Scientist: The target is a metalloregulator ArsR/SmtB family transcription factor from Gammaproteobacteria, and the binder is a 74-residue minibinder.

Target sequence: MDQINFFKCLADETRFNIMMLVVINNEQCVCDLTEKLALSQPKISRHLALLRTSGMLQDRRQGQWVYYSLNPNLPAWCLEILSTLKNANIQSQNESIFAQINSYCE

Starting design: MKLSKKEKVELAVELATTVYRNFYRNNGDREESEKLAYSLGYKLLAGLAKNEEEYKEYKELFESEIKKFLLKLQ

Predicted structure:
Amino acid sequence: MDQINFFKCLADETRFNIMMLVVINNEQCVCDLTEKLALSQPKISRHLALLRTSGMLQDRRQGQWVYYSLNPNLPAWCLEILSTLKNANIQSQNESIFAQINSYCE
Amino acid sequence: MKLSKKEKVELAVELATTVYRNFYRNNGDREESEKLAYSLGYKLLAGLAKNEEEYKEYKELFESEIKKFLLKLQ
């Protein structure tokens, strides 16, 4: 992951929101993302594919559901930036979509 | 991938404005949203600059553009 690609991934409203939800909740399934962001599943899936191929996210399958989490191969400088953004959200302690608890996709 | 000086500053501005809009929309705190936007823009430019003099040049250009963005939100 180079610096330019990392920041290009974050310089989009939809991808930024996806990344924040994944970082805050550790893992997100596609249905949770579509509900929380109020976007269509094809639009969310397209951005998730970009984030996966860029090396930001990894996926795992459990039954019928696909879950996305941070790619474990992300460099420490990437994780530091994402942690800064996460901590800013937690410090606000308000009812933002980024502070919502995980839901079970069923 | 090779970016020009202008393209590097533009990317930092795009990142900062994305950060600002999303945090402000979600928490309504203008001051904190500005701090985060500047912080991320500075981190990007610091990583792209070859030395402190180049970083100072990028920083000045970035700050000029972000101020324009923030004024439009008033």

How does the binder sit?

Colleague: It lays two helices against a mostly helical surface. On helix 1, L15 rests against target F7 and L10, while T18, V19, N22 and F23 gather around target F16. N22 also hydrogen-bonds to target N17. On helix 2, L36, L40, L44 and L48 meet target A88, L85, F7 and I4, respectively. All structures and outcomes here are computed, so they are informed guesses rather than measurements.

Scientist: Call the best design so far the baseline. What would you expect from M1F/L36I in the binder?

Colleague: Expect much weaker binding, likely. M1, in a loop, only brushes target I4 and K8, while L36 covers target A88. The variant has no reliable placement, so contacts cannot tell us which edit is responsible.

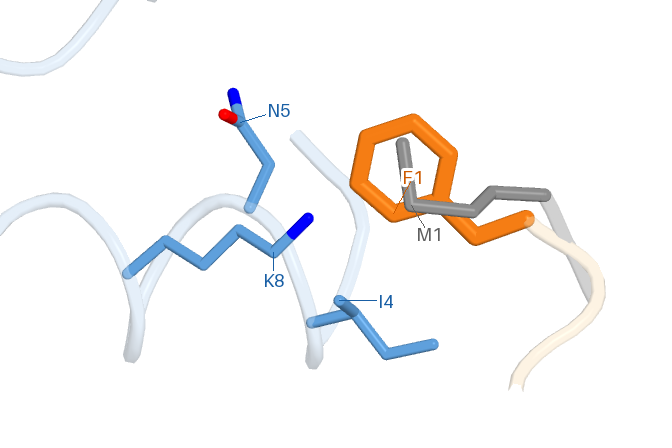
M1F beside target I4, N5 and K8, with the old side chain gray, the new one orange and target residues blue. Each close-up shows one of several predicted models, with close polar atoms joined by dashes; some don't hold up in repeat predictions, and the text doesn't count them.

Scientist: True or false: relative to the baseline, G47I would favor binding.

Colleague: False; it is predicted to disfavor binding. G47 on helix 2 hardly reaches target Q3. With isoleucine there, this design's position on the target is uncertain, leaving the loss unexplained.

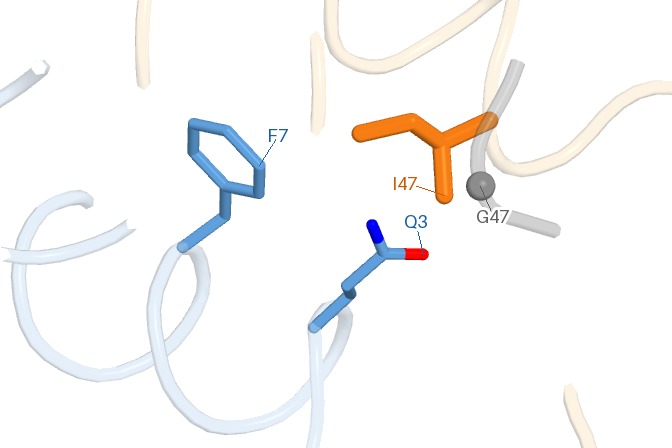
G47I beside target Q3 and F7.

Scientist: Does L15V/N26W improve recognition of the target?

Colleague: No, predicted recognition worsens. On helix 1, L15 contacts target F7 and L10, and N26 contacts target F98. Valine may fall short or tryptophan may crowd its neighbors, but there is no dependable arrangement to inspect.

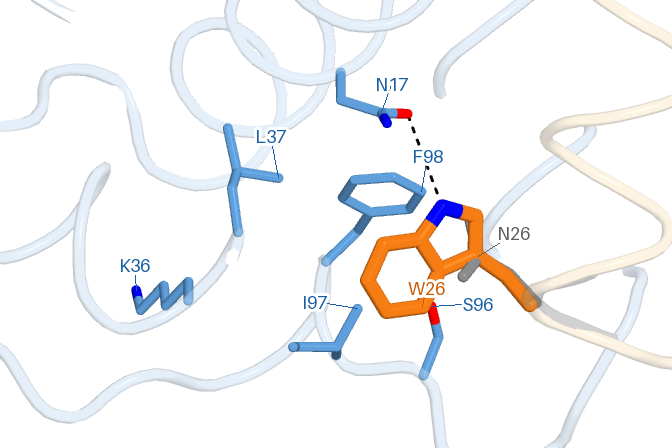
N26W with target N17, K36, L37, S96, I97 and F98.

Scientist: Tell me plainly whether N22Q helps or harms binding.

Colleague: It harms predicted binding greatly. N22 lies against target F16 and hydrogen-bonds to target N17. Glutamine carries the same amide one carbon farther out, which this baseline may not accommodate, though the variant cannot be placed with confidence.

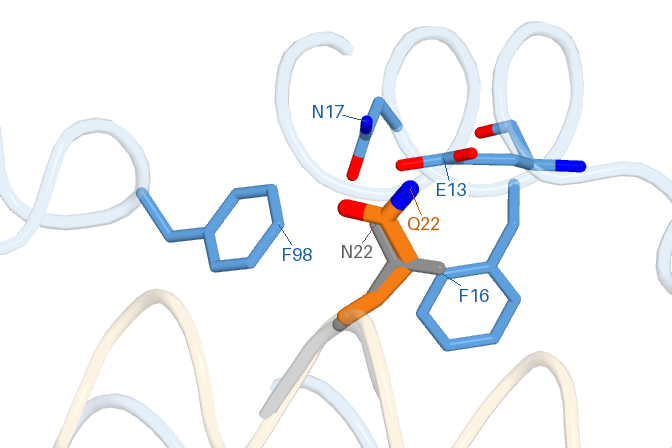
N22Q, laid onto the earlier design's pose, with target E13, F16, N17 and F98.

Scientist: True or false: N27H/L44M would outperform the baseline.

Colleague: True, it is predicted to bind better, and both edits carry forward. On helix 1, N27 touches target S92; the larger H27 keeps that contact, reaches target Q93 and hydrogen-bonds to target N89. M44 stays against target F7, which binder L11 now meets too. A polar ring plausibly suits that polar patch, but neither edit can take sole credit.

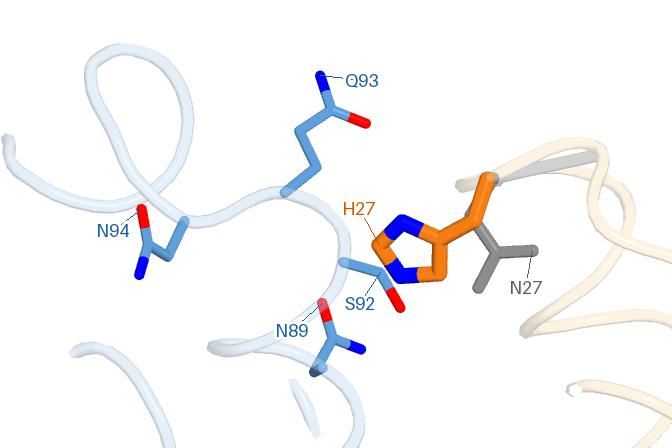
N27H among target N89, S92, Q93 and N94.

Scientist: Describe how L15E binds compared with the new baseline.

Colleague: Far more weakly, by prediction. Leucine sits against hydrophobic target F7 and L10, whereas the glutamate design finds no convincing fit. Burying a charge there probably costs too much.

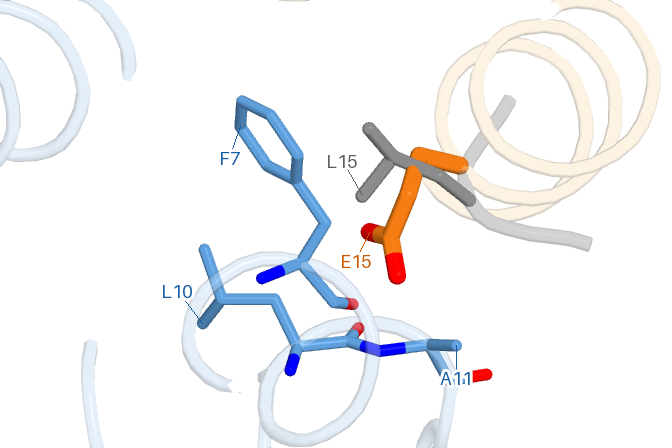
L15E facing target F7, L10 and A11.

Scientist: What would you expect from E14L/T18I?

Colleague: Expect much weaker binding. On helix 1, L14 settles against target A11, which E14 only grazes. T18 contacts target F16, and I18 adds target A11, D12 and E13. The added contacts don't explain the loss, although a greasy group might keep water from those acidic residues.

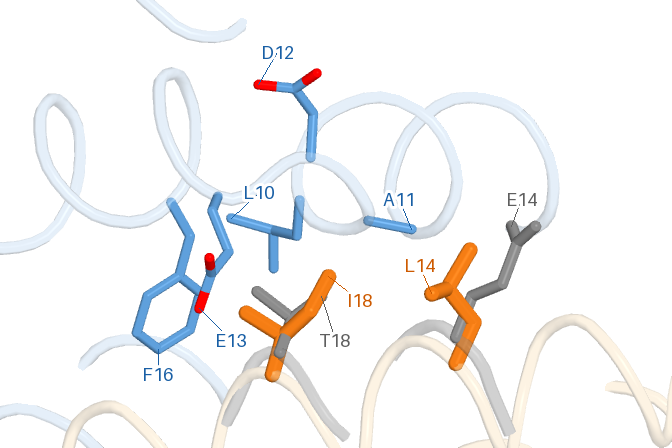
E14L/T18I with target L10, A11, D12, E13 and F16.

Scientist: True or false: N26T/H27Y would favor binding.

Colleague: False; the prediction strongly disfavors it. N26 only skims target N89 and Q93, but H27 hydrogen-bonds to target N89. Tyrosine may be too long to reproduce that bond, though the new placement is unreliable and threonine could also contribute.

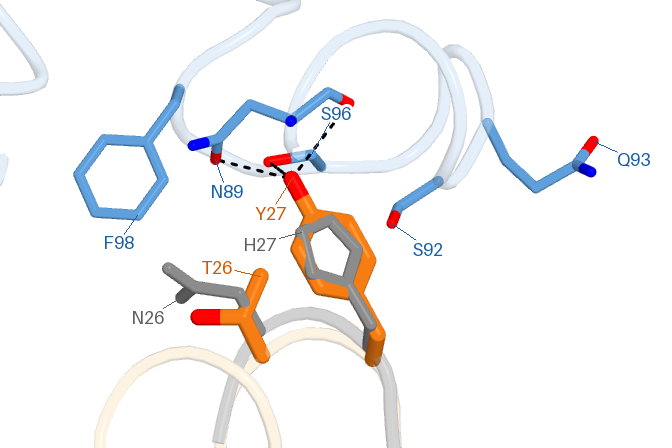
N26T/H27Y near target N89, S92, Q93, S96 and F98.

Scientist: Does D29N/L40I improve recognition?

Colleague: Yes, predicted recognition improves, and this becomes the baseline. Binder position 29, in a loop, makes no lasting target contact either way. I40 keeps leucine's contact with target L85 and adds target T84. Binder K43 also gains target T84, and binder L48 gains target I4. Isoleucine's branching may fit better, but an indirect effect of D29N remains possible.

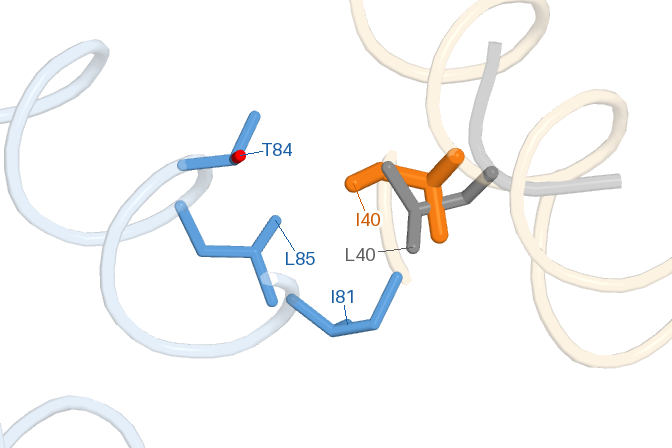
L40I beside target I81, T84 and L85.

Scientist: Tell me plainly whether G47I helps or harms this baseline.

Colleague: It helps predicted binding and is kept. Where glycine scarcely reaches target Q3, isoleucine nestles among target Q3, F7, W77 and I81, and binder L48 gains target F7. It appears to fill a largely hydrophobic hollow. The same edit hurts the starting design, so its value seems to depend on the edits adopted since.

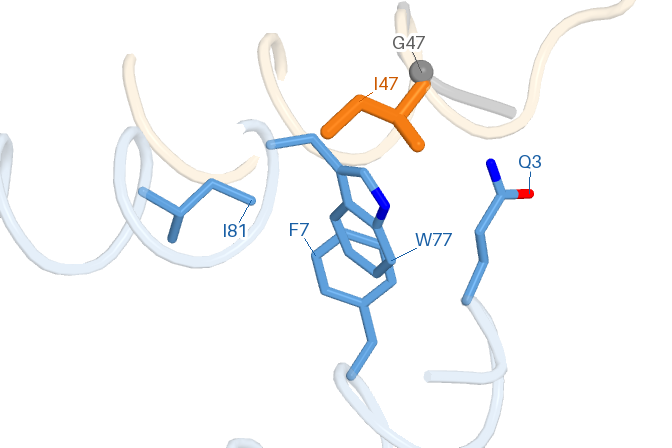
G47I among target Q3, F7, W77 and I81.

Scientist: True or false: L15I/I40L would outperform the baseline.

Colleague: False, it is predicted to underperform badly. I15 meets target F7, L10 and A11 just as leucine does, while L40 keeps target L85 but gives up target T84. Branching may matter at either site even when the partners hardly change.

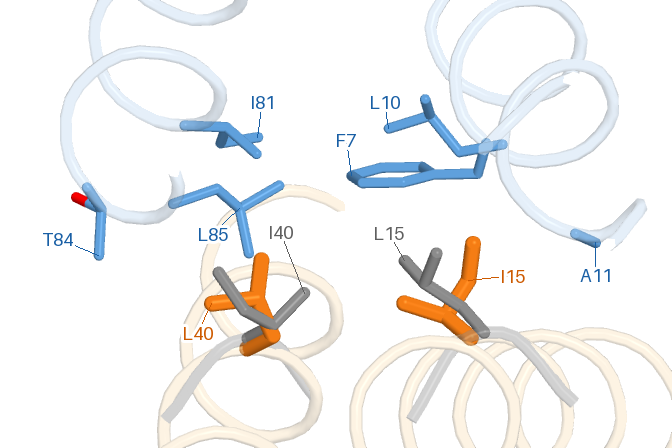
L15I/I40L with target F7, L10, A11, I81, T84 and L85.

Scientist: Describe how R25E/E32R binds by comparison.

Colleague: About equally in the prediction, so the baseline stands. On helix 2, E32 hydrogen-bonds to target S92 but sits near the like-charged target E95; R32 forms a salt bridge with that glutamate instead. On helix 1, R25 just brushes target N17, while E25 brings negative charge near target E13. The two effects may cancel.

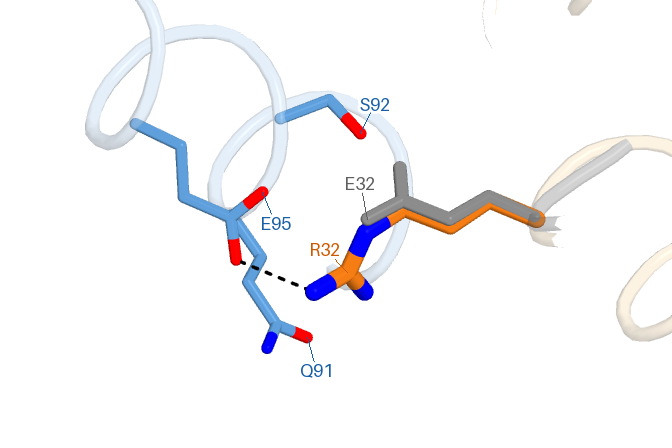
E32R near target Q91, S92 and E95.

Scientist: What would you expect from L15I/M44L?

Colleague: Expect far weaker binding. Both positions keep their partners, including target F7, yet binder L11 loses target K8 and binder L48 loses target Q3 and I4. The altered shapes may shift the helices. Both designs containing L15I fare badly, which casts suspicion on it without isolating it.

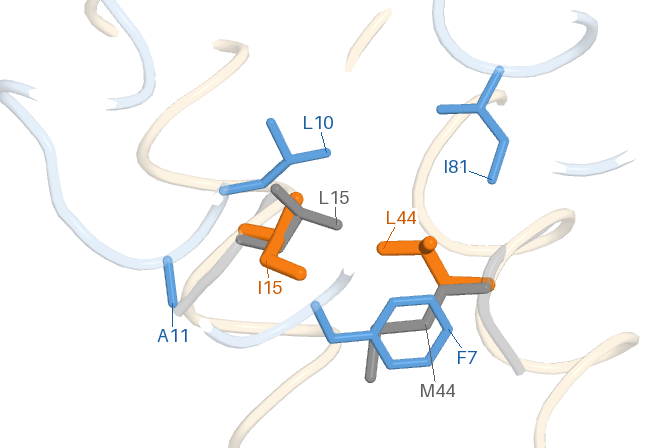
L15I/M44L with target F7, L10, A11 and I81.

Scientist: True or false: M1D/E32F would favor binding.

Colleague: False; predicted binding is about the same, and neither edit is kept. M1 now rests on target I4 and K8, whereas D1 only grazes the former. F32 trades glutamate's hydrogen bond for packing against target A88, Q91 and S92. Binder F23 gains contacts while binder H27, L36 and I40 lose some, perhaps an even exchange.

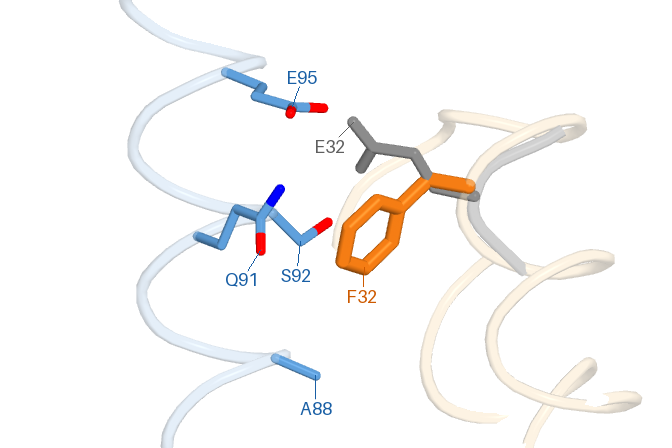
E32F beside target A88, Q91, S92 and E95.

Scientist: Does E14P/I47Q improve recognition?

Colleague: No, predicted recognition worsens sharply. Q47 retains only target W77 from isoleucine's partners, suggesting that a polar amide suits this hollow poorly. P14, like glutamate, hardly meets target A11, but proline could distort helix 1, and binder L15 does lose that alanine. Binder I40 and K43 gain target I81, apparently without compensating.

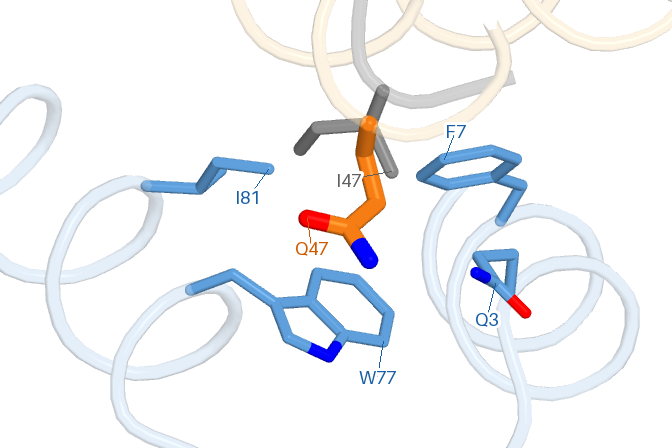
I47Q among target Q3, F7, W77 and I81.

Scientist: Tell me plainly whether V19T/N22Q helps or harms.

Colleague: Neither, really, in the prediction, so the baseline stays. T19 keeps target F16 but loses valine's contact with target L85. Q22 preserves both the contact with target F16 and the hydrogen bond to target N17, and reaches target E13. So glutamine can fit, despite its poor showing in the starting design; either T19 or the adopted edits may allow that.

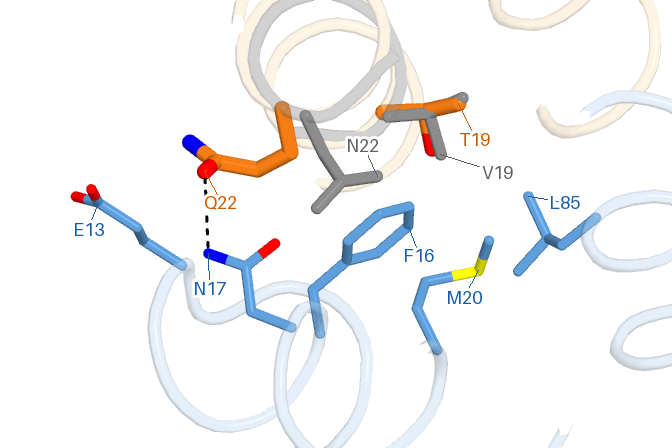
V19T/N22Q with target E13, F16, N17, M20 and L85.

Scientist: True or false: F23M/L48G would outperform the baseline.

Colleague: False, it is expected to underperform. F23 spans target A88, N89 and S92, while methionine reaches only the alanine. Glycine abandons L48's contacts with target Q3, I4 and F7. Helix 1 contacts also shift, with binder T18 losing target F16. Reduced packing at either site could account for the drop.

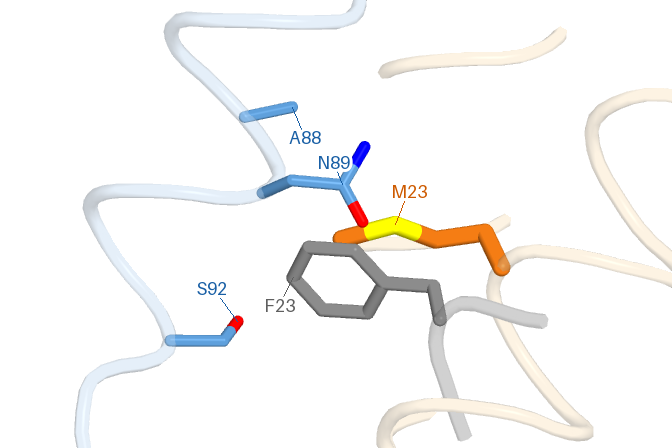
F23M beside target A88, N89 and S92.

Scientist: Describe how L11M binds compared with the baseline.

Colleague: It is modelled to bind more weakly. L11 on helix 1 touches target F7 and K8; methionine keeps only the phenylalanine, and binder L48 loses target Q3. Leucine's branched tip probably fills this spot better than a flexible, unbranched chain.

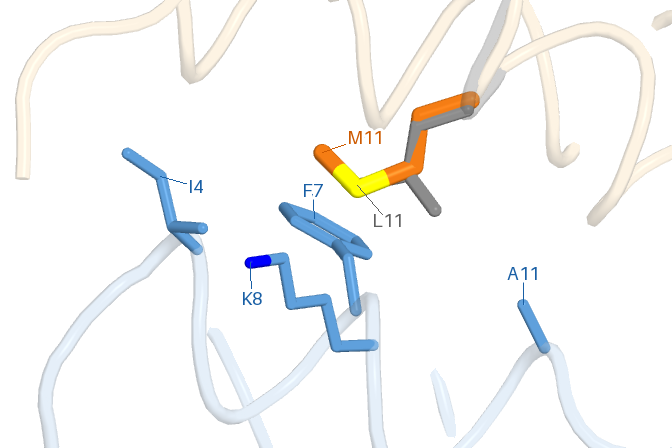
L11M near target I4, F7, K8 and A11.

Scientist: Which design is best overall?

Colleague: The one carrying N27H/D29N/L40I/L44M/G47I. It is predicted to bind far better than the start, with a confidently modelled interface.

Final design: MKLSKKEKVELAVELATTVYRNFYRNHGNREESEKLAYSIGYKMLAILAKNEEEYKEYKELFESEIKKFLLKLQ

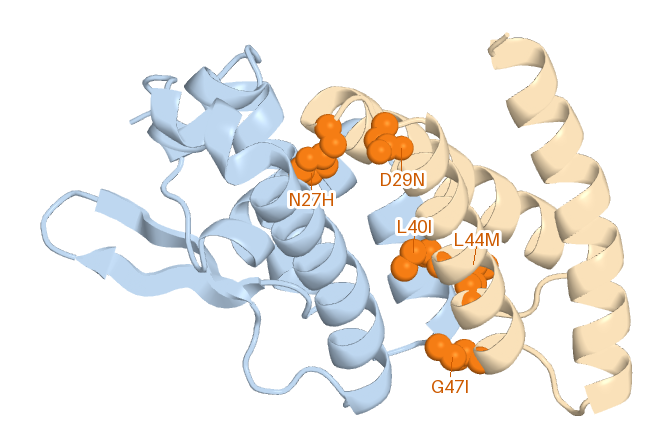
The whole final complex, with the target pale blue, the binder pale orange and side chains that differ from the start as orange spheres.

Scientist: So what does this target want from a binder?

Colleague: The predictions favor closely fitted hydrophobic side chains around target F7, supplied by binder L11, L15, M44, I47 and L48. Single edits support leucine over methionine at 11, leucine over glutamate at 15, and isoleucine over glycine at 47 once the other adopted edits are present. Binder V19, L36 and I40 extend the nonpolar surface over target L85, with K43 forming a salt bridge to target E80 nearby.

Where the target turns polar, the favored design pairs packing with hydrogen bonds. Binder T18 and N22 lie against target F16, with the amide at 22 bonding to target N17. Binder F23 covers target A88, N89 and S92, and binder H27 bonds to the latter two.

The predictions argue against burying a charge at binder position 15. Less certainly, because these edits come in pairs, they discourage valine or isoleucine at 15, proline at 14, isoleucine at 18, tyrosine at 27, glutamine at 47 and trimming 23 or 48. Binder positions 25 and 32 look more forgiving. Throughout, they favor fit over simply adding contacts, and that fit depends on the rest of the binder.